Side chain by side chain: a nanobody against an isochorismatase-like protein

The target was an isochorismatase-like domain-containing protein, or possibly one domain of it: MKIALLIVDMQELLLKDQVKPQDKHNACEYINYVADRLRENDQVVVHIKDIEGADHPDDAAYDFIPEIHVEAGDTTVNKVHSNAFWQTELESMLTEKGVELVIVSGFAAEHCVLFTYNGAIERGFNTAMLQGGILSSREDAVQTTYRDRQIISYTVVELFAASLTHPKN

The binder, a nanobody, started from this sequence: EVQLVESGGGLVQPGGSLRLSCAASGFTVGDALMSWVRQAPGKGLEWIGRIDEDGDTLYNPSLQSLVTISRDNSKNTLYLQMNSLRAEDTATYYCARLDIKKPFTVYWGQGTTVTVSS

This is the structural model for those sequences.
């Protein structure tokens, strides 16, 4: 039984002039902290890269922002739709790893984050969005998301990550 | 309704031992994933360990030689035994029930305070 953090669309091309620098900084701090706690406890970290419109998958214009830490044990999943599960290997990869709780973070709260969140729910995962780890260009979208969706704090993620660790599983 | 009530905290001298209790109601501790955490003054939460539904324990590597988690299903009570206590073990100690079923839920107790001081 494992937890996965999905870090959605934290790419320079997508975030440029879309969010306040301080909001980006704060969200990255929450995302990186939670990712580190998950890595330390043999949990799953997945970076979602939106490559819609790219000439090829390795187009540097589509790279993640440097503020998001990527480690060797992390996985990257490329997508061309808002829902990161749609027509990707994400569901099968998470299922093979034994993931039961999916935590969604990144950009944008009312779009790719929301559609990925719902995509996870419809596929049977227990799903939440990371408090402090979602962004939007719309001022009200993050607060509306906190009101309307399942949210998890970093302290609860850390508790689950440590408690769910099984050397035999 | 789920309730968790910690007890057994207090003042203890360095090198001493203490057993904390967590009385549970509204569910059976033997059917749940149960954890102990602590929070030192001005610090974040520190995970101590957990006992799962099968009775398997796992501990924070930095604490594993000093702590033991057990339960008594007949009393529906979770225990934390602490030995060789040091000043840095001064904290409020909480038990928690972790439920990862849909929707996920964490149930907390109110905590019991342990002070290690000469």
């Amino acid at each position: 039984m494992k937890i996965a953090l999905l870090i959605v669309d934290m790419q320079e091309l997508l975030l440029k002039d879309q969010v306040k620098p301080q909001d980006k900084h704060n969200a990255c701090e929450y995302i990186n902290y939670v990712a580190d706690r998950l890595r330390e406890n043999d949990q799953v970290v997945v970076h979602i890269k939106d490559i819609e419109g790219a000439d090829h998958p390795d187009d540097a214009a589509y790279d993640f922002i440097p503020e998001i830490h990527v480690e060797a044990g992390d996985t990257t999943v490329n997508k061309v739709h808002s829902n990161a599960f749609w027509q990707t290997e994400l569901e099968s990869m998470l299922t093979e790893k034994g993931v039961e709780l999916v935590i969604v973070s990144g950009f944008a709260a009312e779009h790719c984050v929301l559609f990925t969140y719902n995509g996870a729910i419809e596929r049977g995962f227990n799903t939440a969005m990371l408090q402090g780890g979602i962004l939007s260009s719309r001022e009200d979208a993050v607060q509306t998301t906190y009101r309307d969706r399942q949210i998890i704090s970093y302290t609860v993620v850390e508790l689950f990550a440590a408690s769910l660790t099984h050397p035999k599983n | 309704e789920v309730q968790l009530v910690e007890s057994g905290g207090g003042l203890v001298q360095p090198g001493g031992s203490l057993r904390l209790s967590c009385a549970a109601s509204g569910f059976t501790v033997g059917d749940a994933l149960m954890s102990w955490v602590r929070q030192a003054p001005g610090k974040g939460l520190e995970w101590i360990g957990r006992i799962d539904e099968d009775g398997d324990t796992l501990y924070n590597p930095s604490l594993q030689s000093l702590v033991t988690i057990s339960r008594d299903n007949s009393k529906n009570t979770l225990y934390l035994q602490m030995n060789s206590l040091r000043a840095e073990d001064t904290a409020t100690y909480y038990c928690a029930r972790l439920d990862i079923k849909k929707p996920f839920t964490v149930y907390w107790g109110q905590g019991t305070t342990v002070t290690v001081s000469s």

The site centered on a helix near the target's C-terminus, which presented hydrophobic Leu159 and Phe160 next to polar Ser163. On one side ran a tail carrying Thr165, His166 and Pro167. On the other lay strand residues Leu101, Asn126 and Ala128, with Gln150 and Ile152 in a nearby loop. The nanobody's third binding loop, CDR3, covered the strands and the hydrophobic part of the helix, while CDR1, CDR2 and framework residue Trp47 gathered around Ser163. Numbering is sequential along each chain and follows no antibody scheme.

All structures and binding outcomes here were predicted by a computer model, and none was measured. A script made each variant by applying one change to the running best.

The first variant, K102N in CDR3, left computed binding about where it was. Lys102 had only grazed the target's Gly124 and Asn126, and asparagine found no lasting contact. Nearby, the binder's Pro103 picked up packing against target Leu101 and Phe160 as Ile100 let go of them and of Asn126, perhaps an even trade.

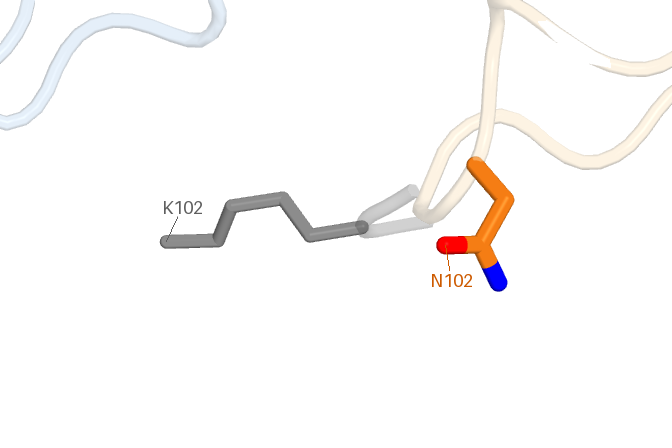
K102N with the old binder laid onto the new pose, the old side chain gray and the new one orange; target residues, blue in other close-ups, are too distant to be drawn. Here and below, any dashes link polar atoms that lie close in one sampled model; the discussion ignores those that don't recur across predictions.

I100G, in the same loop, also came out level in the prediction. Isoleucine had rested against the target's Met1, Leu101, Phe160 and Leu164, whereas glycine kept only the backbone hydrogen bond to Asn126. Either that hydrophobic packing was worth less than it looked, or a new contact between binder Pro103 and target Gln150 made up for it.

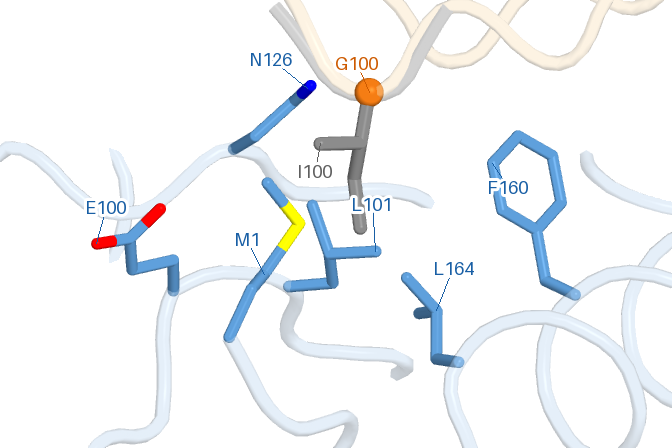
I100G among target residues including Met1, Leu101, Asn126, Phe160 and Leu164.

With K101G, predicted affinity was essentially unchanged. The lysine had brushed target Asn126, and glycine formed a backbone hydrogen bond to it, while the binder's Ile100 slipped off target Leu101. The long, charged side chain appeared dispensable.

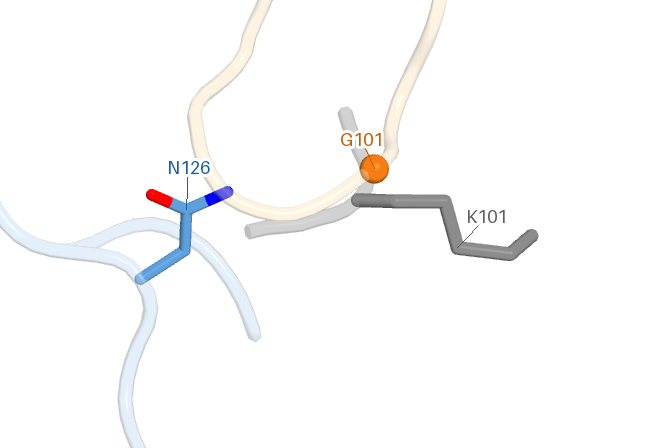
K101G beside the target's Asn126.

L98P, near the start of CDR3, ranked lower. Leucine had covered both Leu159 and Phe160 on the target helix, but proline reached only Phe160. The binder's Trp47 and Arg50 also lost their hydrogen bonds to target Ser163. Proline may have shifted how the nanobody sat on the helix, at a cost that new contacts with target Thr155 and Asn126 did not repay.

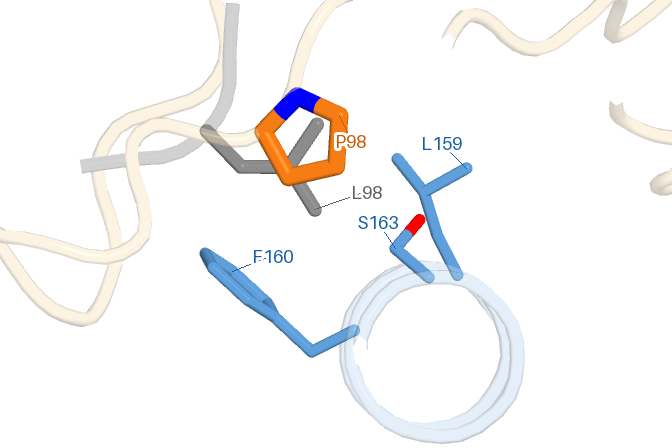
L98P with the target's Leu159, Phe160 and Ser163.

Next came L33E in CDR1, and computed binding went down sharply. Leu33 had made only glancing contact with target Ser163 and Leu164. The model could not place the variant reliably, so there were no new contacts to inspect. One possibility is that the site could not accommodate a negative charge partly shielded from water.

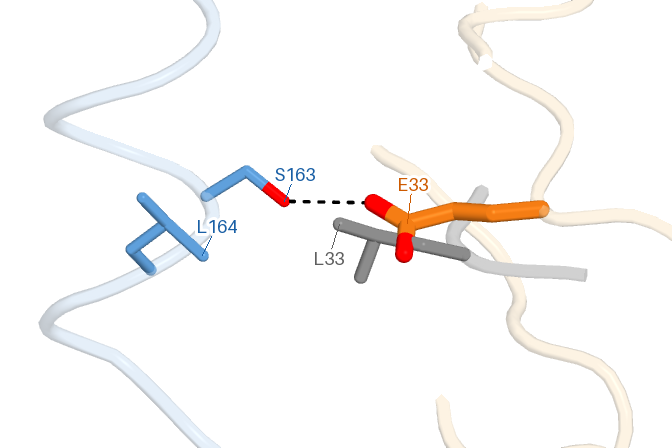
L33E near the target's Ser163 and Leu164.

The predicted effect of L98M was strongly negative, and again no trustworthy pose emerged. Methionine is usually a mild substitute for leucine, but it is longer, unbranched and more flexible. Together with the proline result, this suggested that the surface of target Leu159 and Phe160 suited leucine's particular shape.

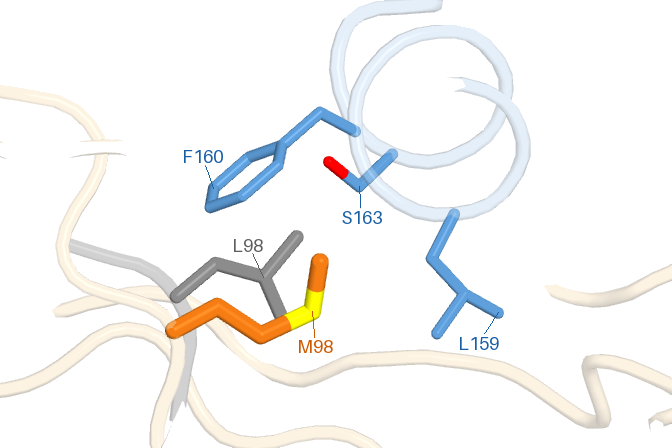
L98M with the target's Leu159, Phe160 and Ser163.

P103F in CDR3 ranked alongside the running best. Proline had been just within reach of target Gln150, and the larger phenylalanine settled against it. Meanwhile the binder's Ile100 lost contact with target Leu101 and Asn126, and its Phe104 with target Ala128, so gain and loss may have cancelled.

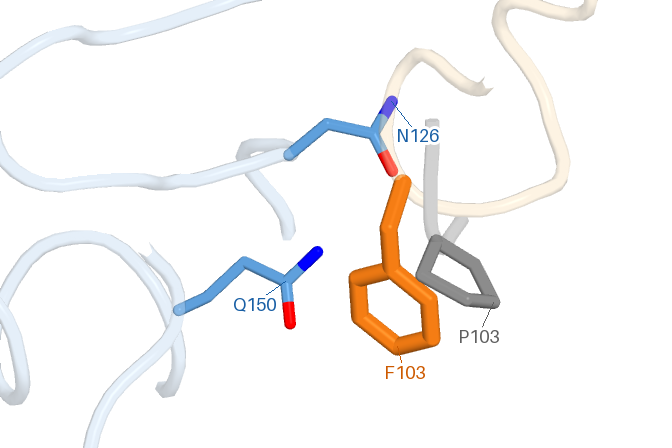
P103F beside the target's Asn126 and Gln150.

S35R in CDR1 came out far behind in the prediction. The binder's small Ser35 had been hydrogen-bonded to target Ser163, and with arginine the model found no convincing arrangement of the complex. There was probably too little room against the helix for such a long, charged side chain.

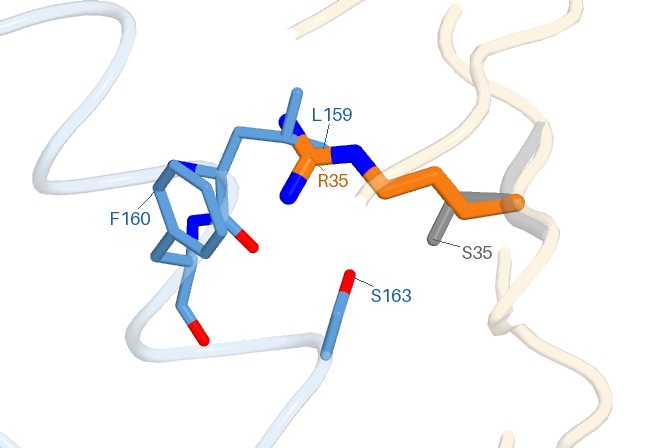
S35R laid onto the earlier design's pose, with the target's Leu159, Phe160 and Ser163.

With L58A in CDR2, computed binding went up. Leucine had leaned on Thr165 and Pro167 in the target's tail, while alanine held no persistent contact, and the binder's Ile100 also came away from target Leu101. These losses did not explain the gain, though a smaller residue may have let the tail lie more comfortably. The Ala58 variant became the running best.

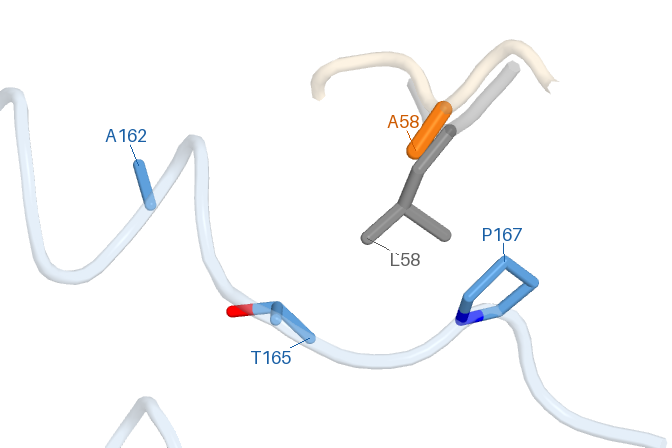
L58A with the target's Ala162, Thr165 and Pro167.

On that background, K102P gave higher predicted affinity. Where lysine had no stable partner, proline fitted against target Asn126 and Gln150, and across the interface the binder's Trp47 gained contact with target Thr165. Proline's ring restricts the backbone, so it may have held CDR3 in a suitable bend while adding a compact packing surface. The running best now carried both L58A and K102P.

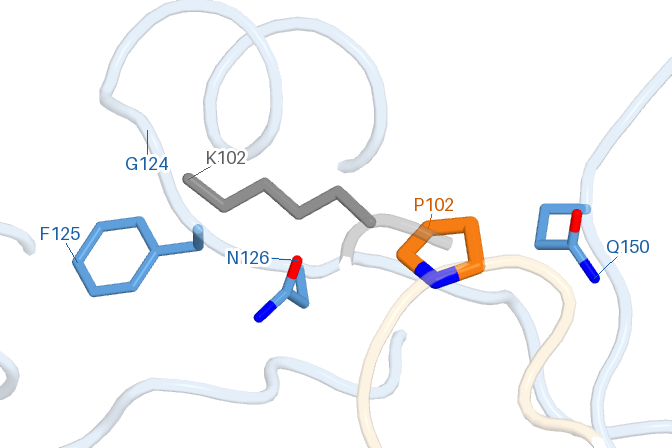
K102P with the target's Gly124, Phe125, Asn126 and Gln150.

A58F ranked far lower than this running best. Alanine had only skimmed the target's tail, whereas phenylalanine pressed against His166 there. Binder Ile100 gained contact with target Leu164, but Ser35 lost its hydrogen bond to target Ser163, and both Trp47 and Arg50 lost their hold on target Thr165. The bulky ring seemed to displace the tail and disturb the polar contacts beside it.

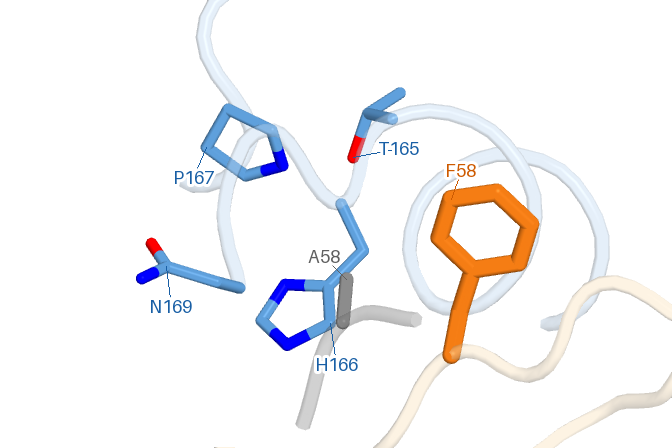
A58F with the target's Thr165, His166, Pro167 and Asn169.

A58L restored the original leucine, and the predicted effect was negative. Its contacts with target Thr165 and Pro167 returned, while the binder's Trp47 lost Thr165. Alanine was thus favored over leucine with either lysine or proline at position 102.

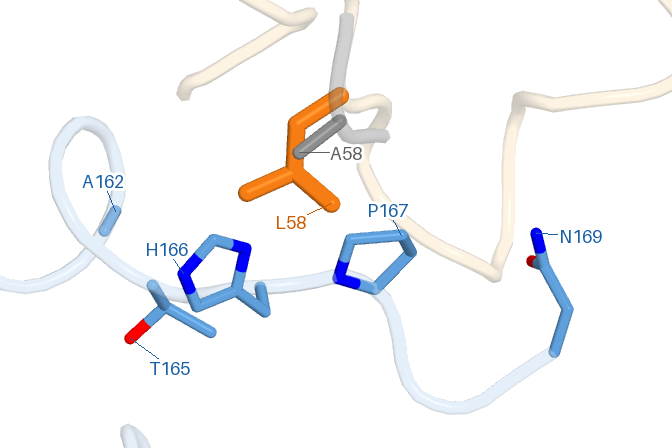
A58L with the target's Ala162, Thr165, His166, Pro167 and Asn169.

Predicted affinity was much lower for S35L. Leucine has no hydroxyl, so the hydrogen bond to target Ser163 gave way to faint contact with that residue and Leu159. Binder Trp47 also parted from target Thr165. As with arginine, the result pointed to a need for a small hydrogen-bonding residue here.

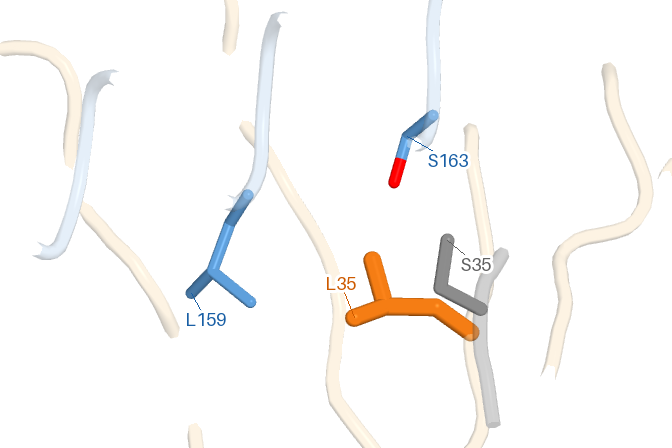
S35L beside the target's Leu159 and Ser163.

A58M came out behind in the prediction. Methionine lay against target Thr165 and Pro167, which alanine had scarcely reached, and binder Ile100 gained target Leu164, but Trp47 again lost target Thr165. All three larger residues at position 58 had now touched the tail more and ranked below alanine, consistent with crowding.

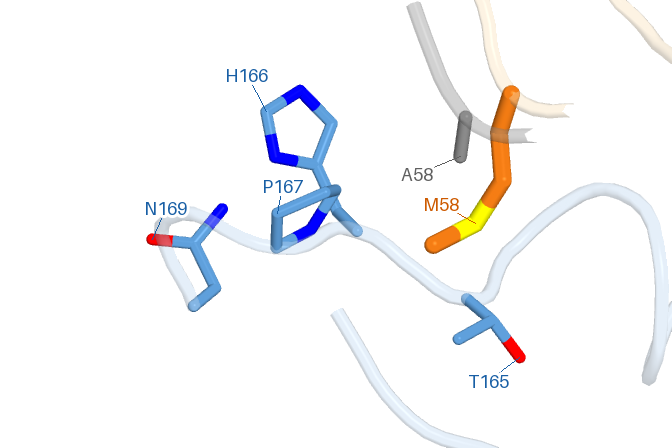
A58M with the target's Thr165, His166, Pro167 and Asn169.

R50N in CDR2 sent computed binding steeply down. Arginine had hydrogen-bonded to the target backbone at both Ser163 and Thr165, and the shorter asparagine reached only Ser163. The binder's Ser35 and Trp47 lost their own hydrogen bonds to that serine too. Trp47 traded target Thr165 for Leu159 and His166, and binder Asp52 formed a salt bridge with target Lys168, but these apparently could not replace the original network.

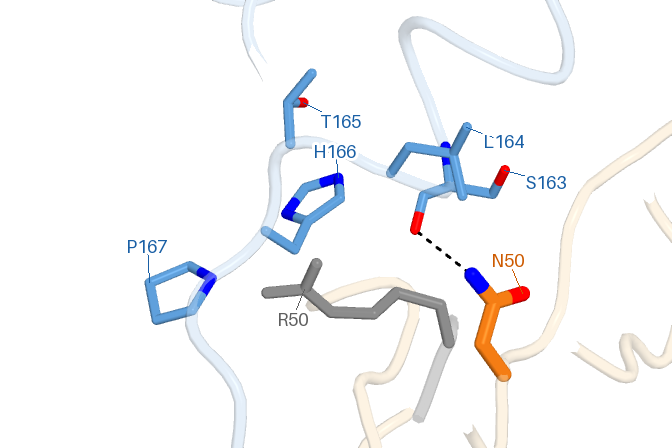
R50N with the target's stretch from Ser163 to Pro167.

The predicted effect of Y59R, also in CDR2, was neutral. Neither tyrosine nor arginine engaged the target consistently, which probably explained why the added charge mattered so little. The change was not kept.

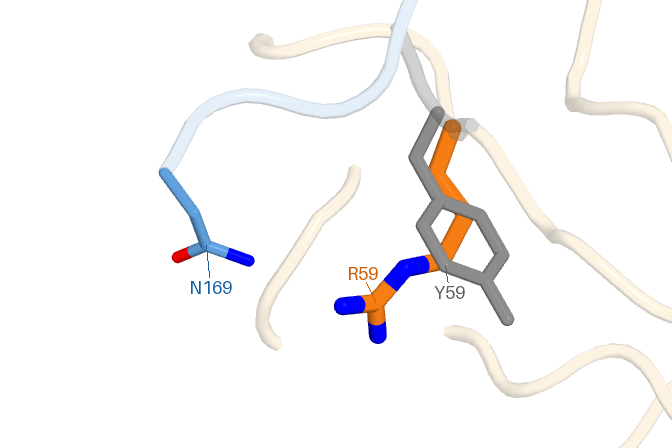
Y59R near the target's Asn169.

P102I ranked far lower. Isoleucine kept neither of proline's contacts with target Asn126 and Gln150, and binder Trp47 lost target Thr165. Since lysine and asparagine had also failed to settle here, proline's advantage likely came from its ring and backbone geometry more than from hydrophobicity.

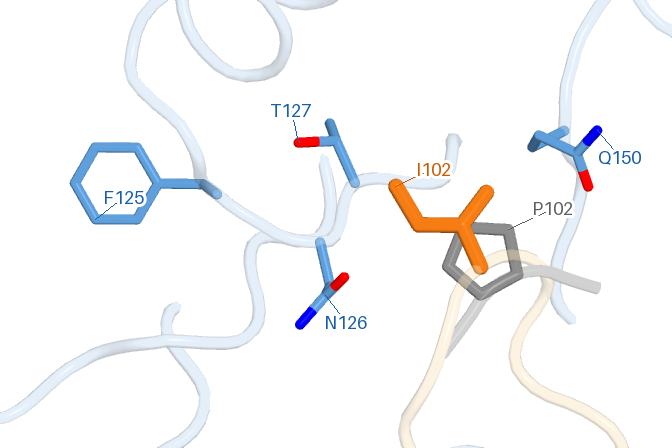
P102I with the target's Phe125, Asn126, Thr127 and Gln150.

The best design overall combined L58A and K102P. It came out far ahead of the start in the prediction, with a confidently modelled interface.

Its sequence was: EVQLVESGGGLVQPGGSLRLSCAASGFTVGDALMSWVRQAPGKGLEWIGRIDEDGDTAYNPSLQSLVTISRDNSKNTLYLQMNSLRAEDTATYYCARLDIKPPFTVYWGQGTTVTVSS

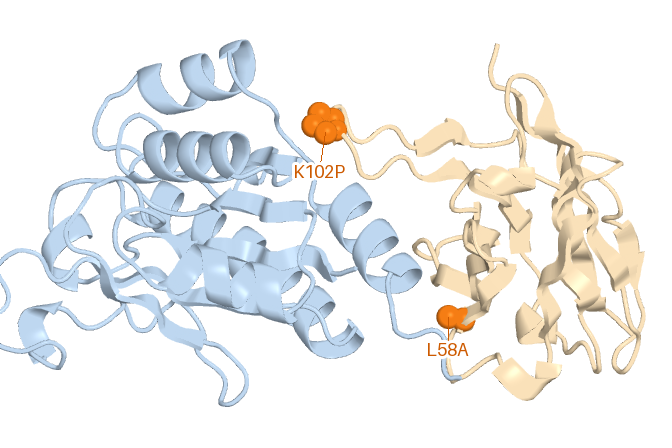
The whole final complex, with the target pale blue, the binder pale orange, and the side chains changed by L58A and K102P as orange spheres.

For this target, the predictions favored a binder that met the helix with two kinds of chemistry. Target Leu159 and Phe160 took a hydrophobic cover from the binder's Leu98, Phe104, Val106 and Trp108, with Phe104 extending across the neighboring strands. Of these, only Leu98 was varied, so the case for the others rested on contacts alone. Target Ser163 called for hydrogen bonds, supplied by a small serine at binder position 35, tryptophan at 47, and an arginine at 50 long enough to reach the backbone of target Thr165 as well.

At the edges, the predictions favored a small alanine at binder position 58, facing the tail, and a rigid proline at 102, against target Asn126 and Gln150. Binder positions 59, 100, 101 and 103 each tolerated the one change tried. The things to avoid were bulk at 35 or 58, a shorter side chain at 50, a negative charge at 33, and the assumption that another hydrophobic residue could stand in for Leu98 or Pro102.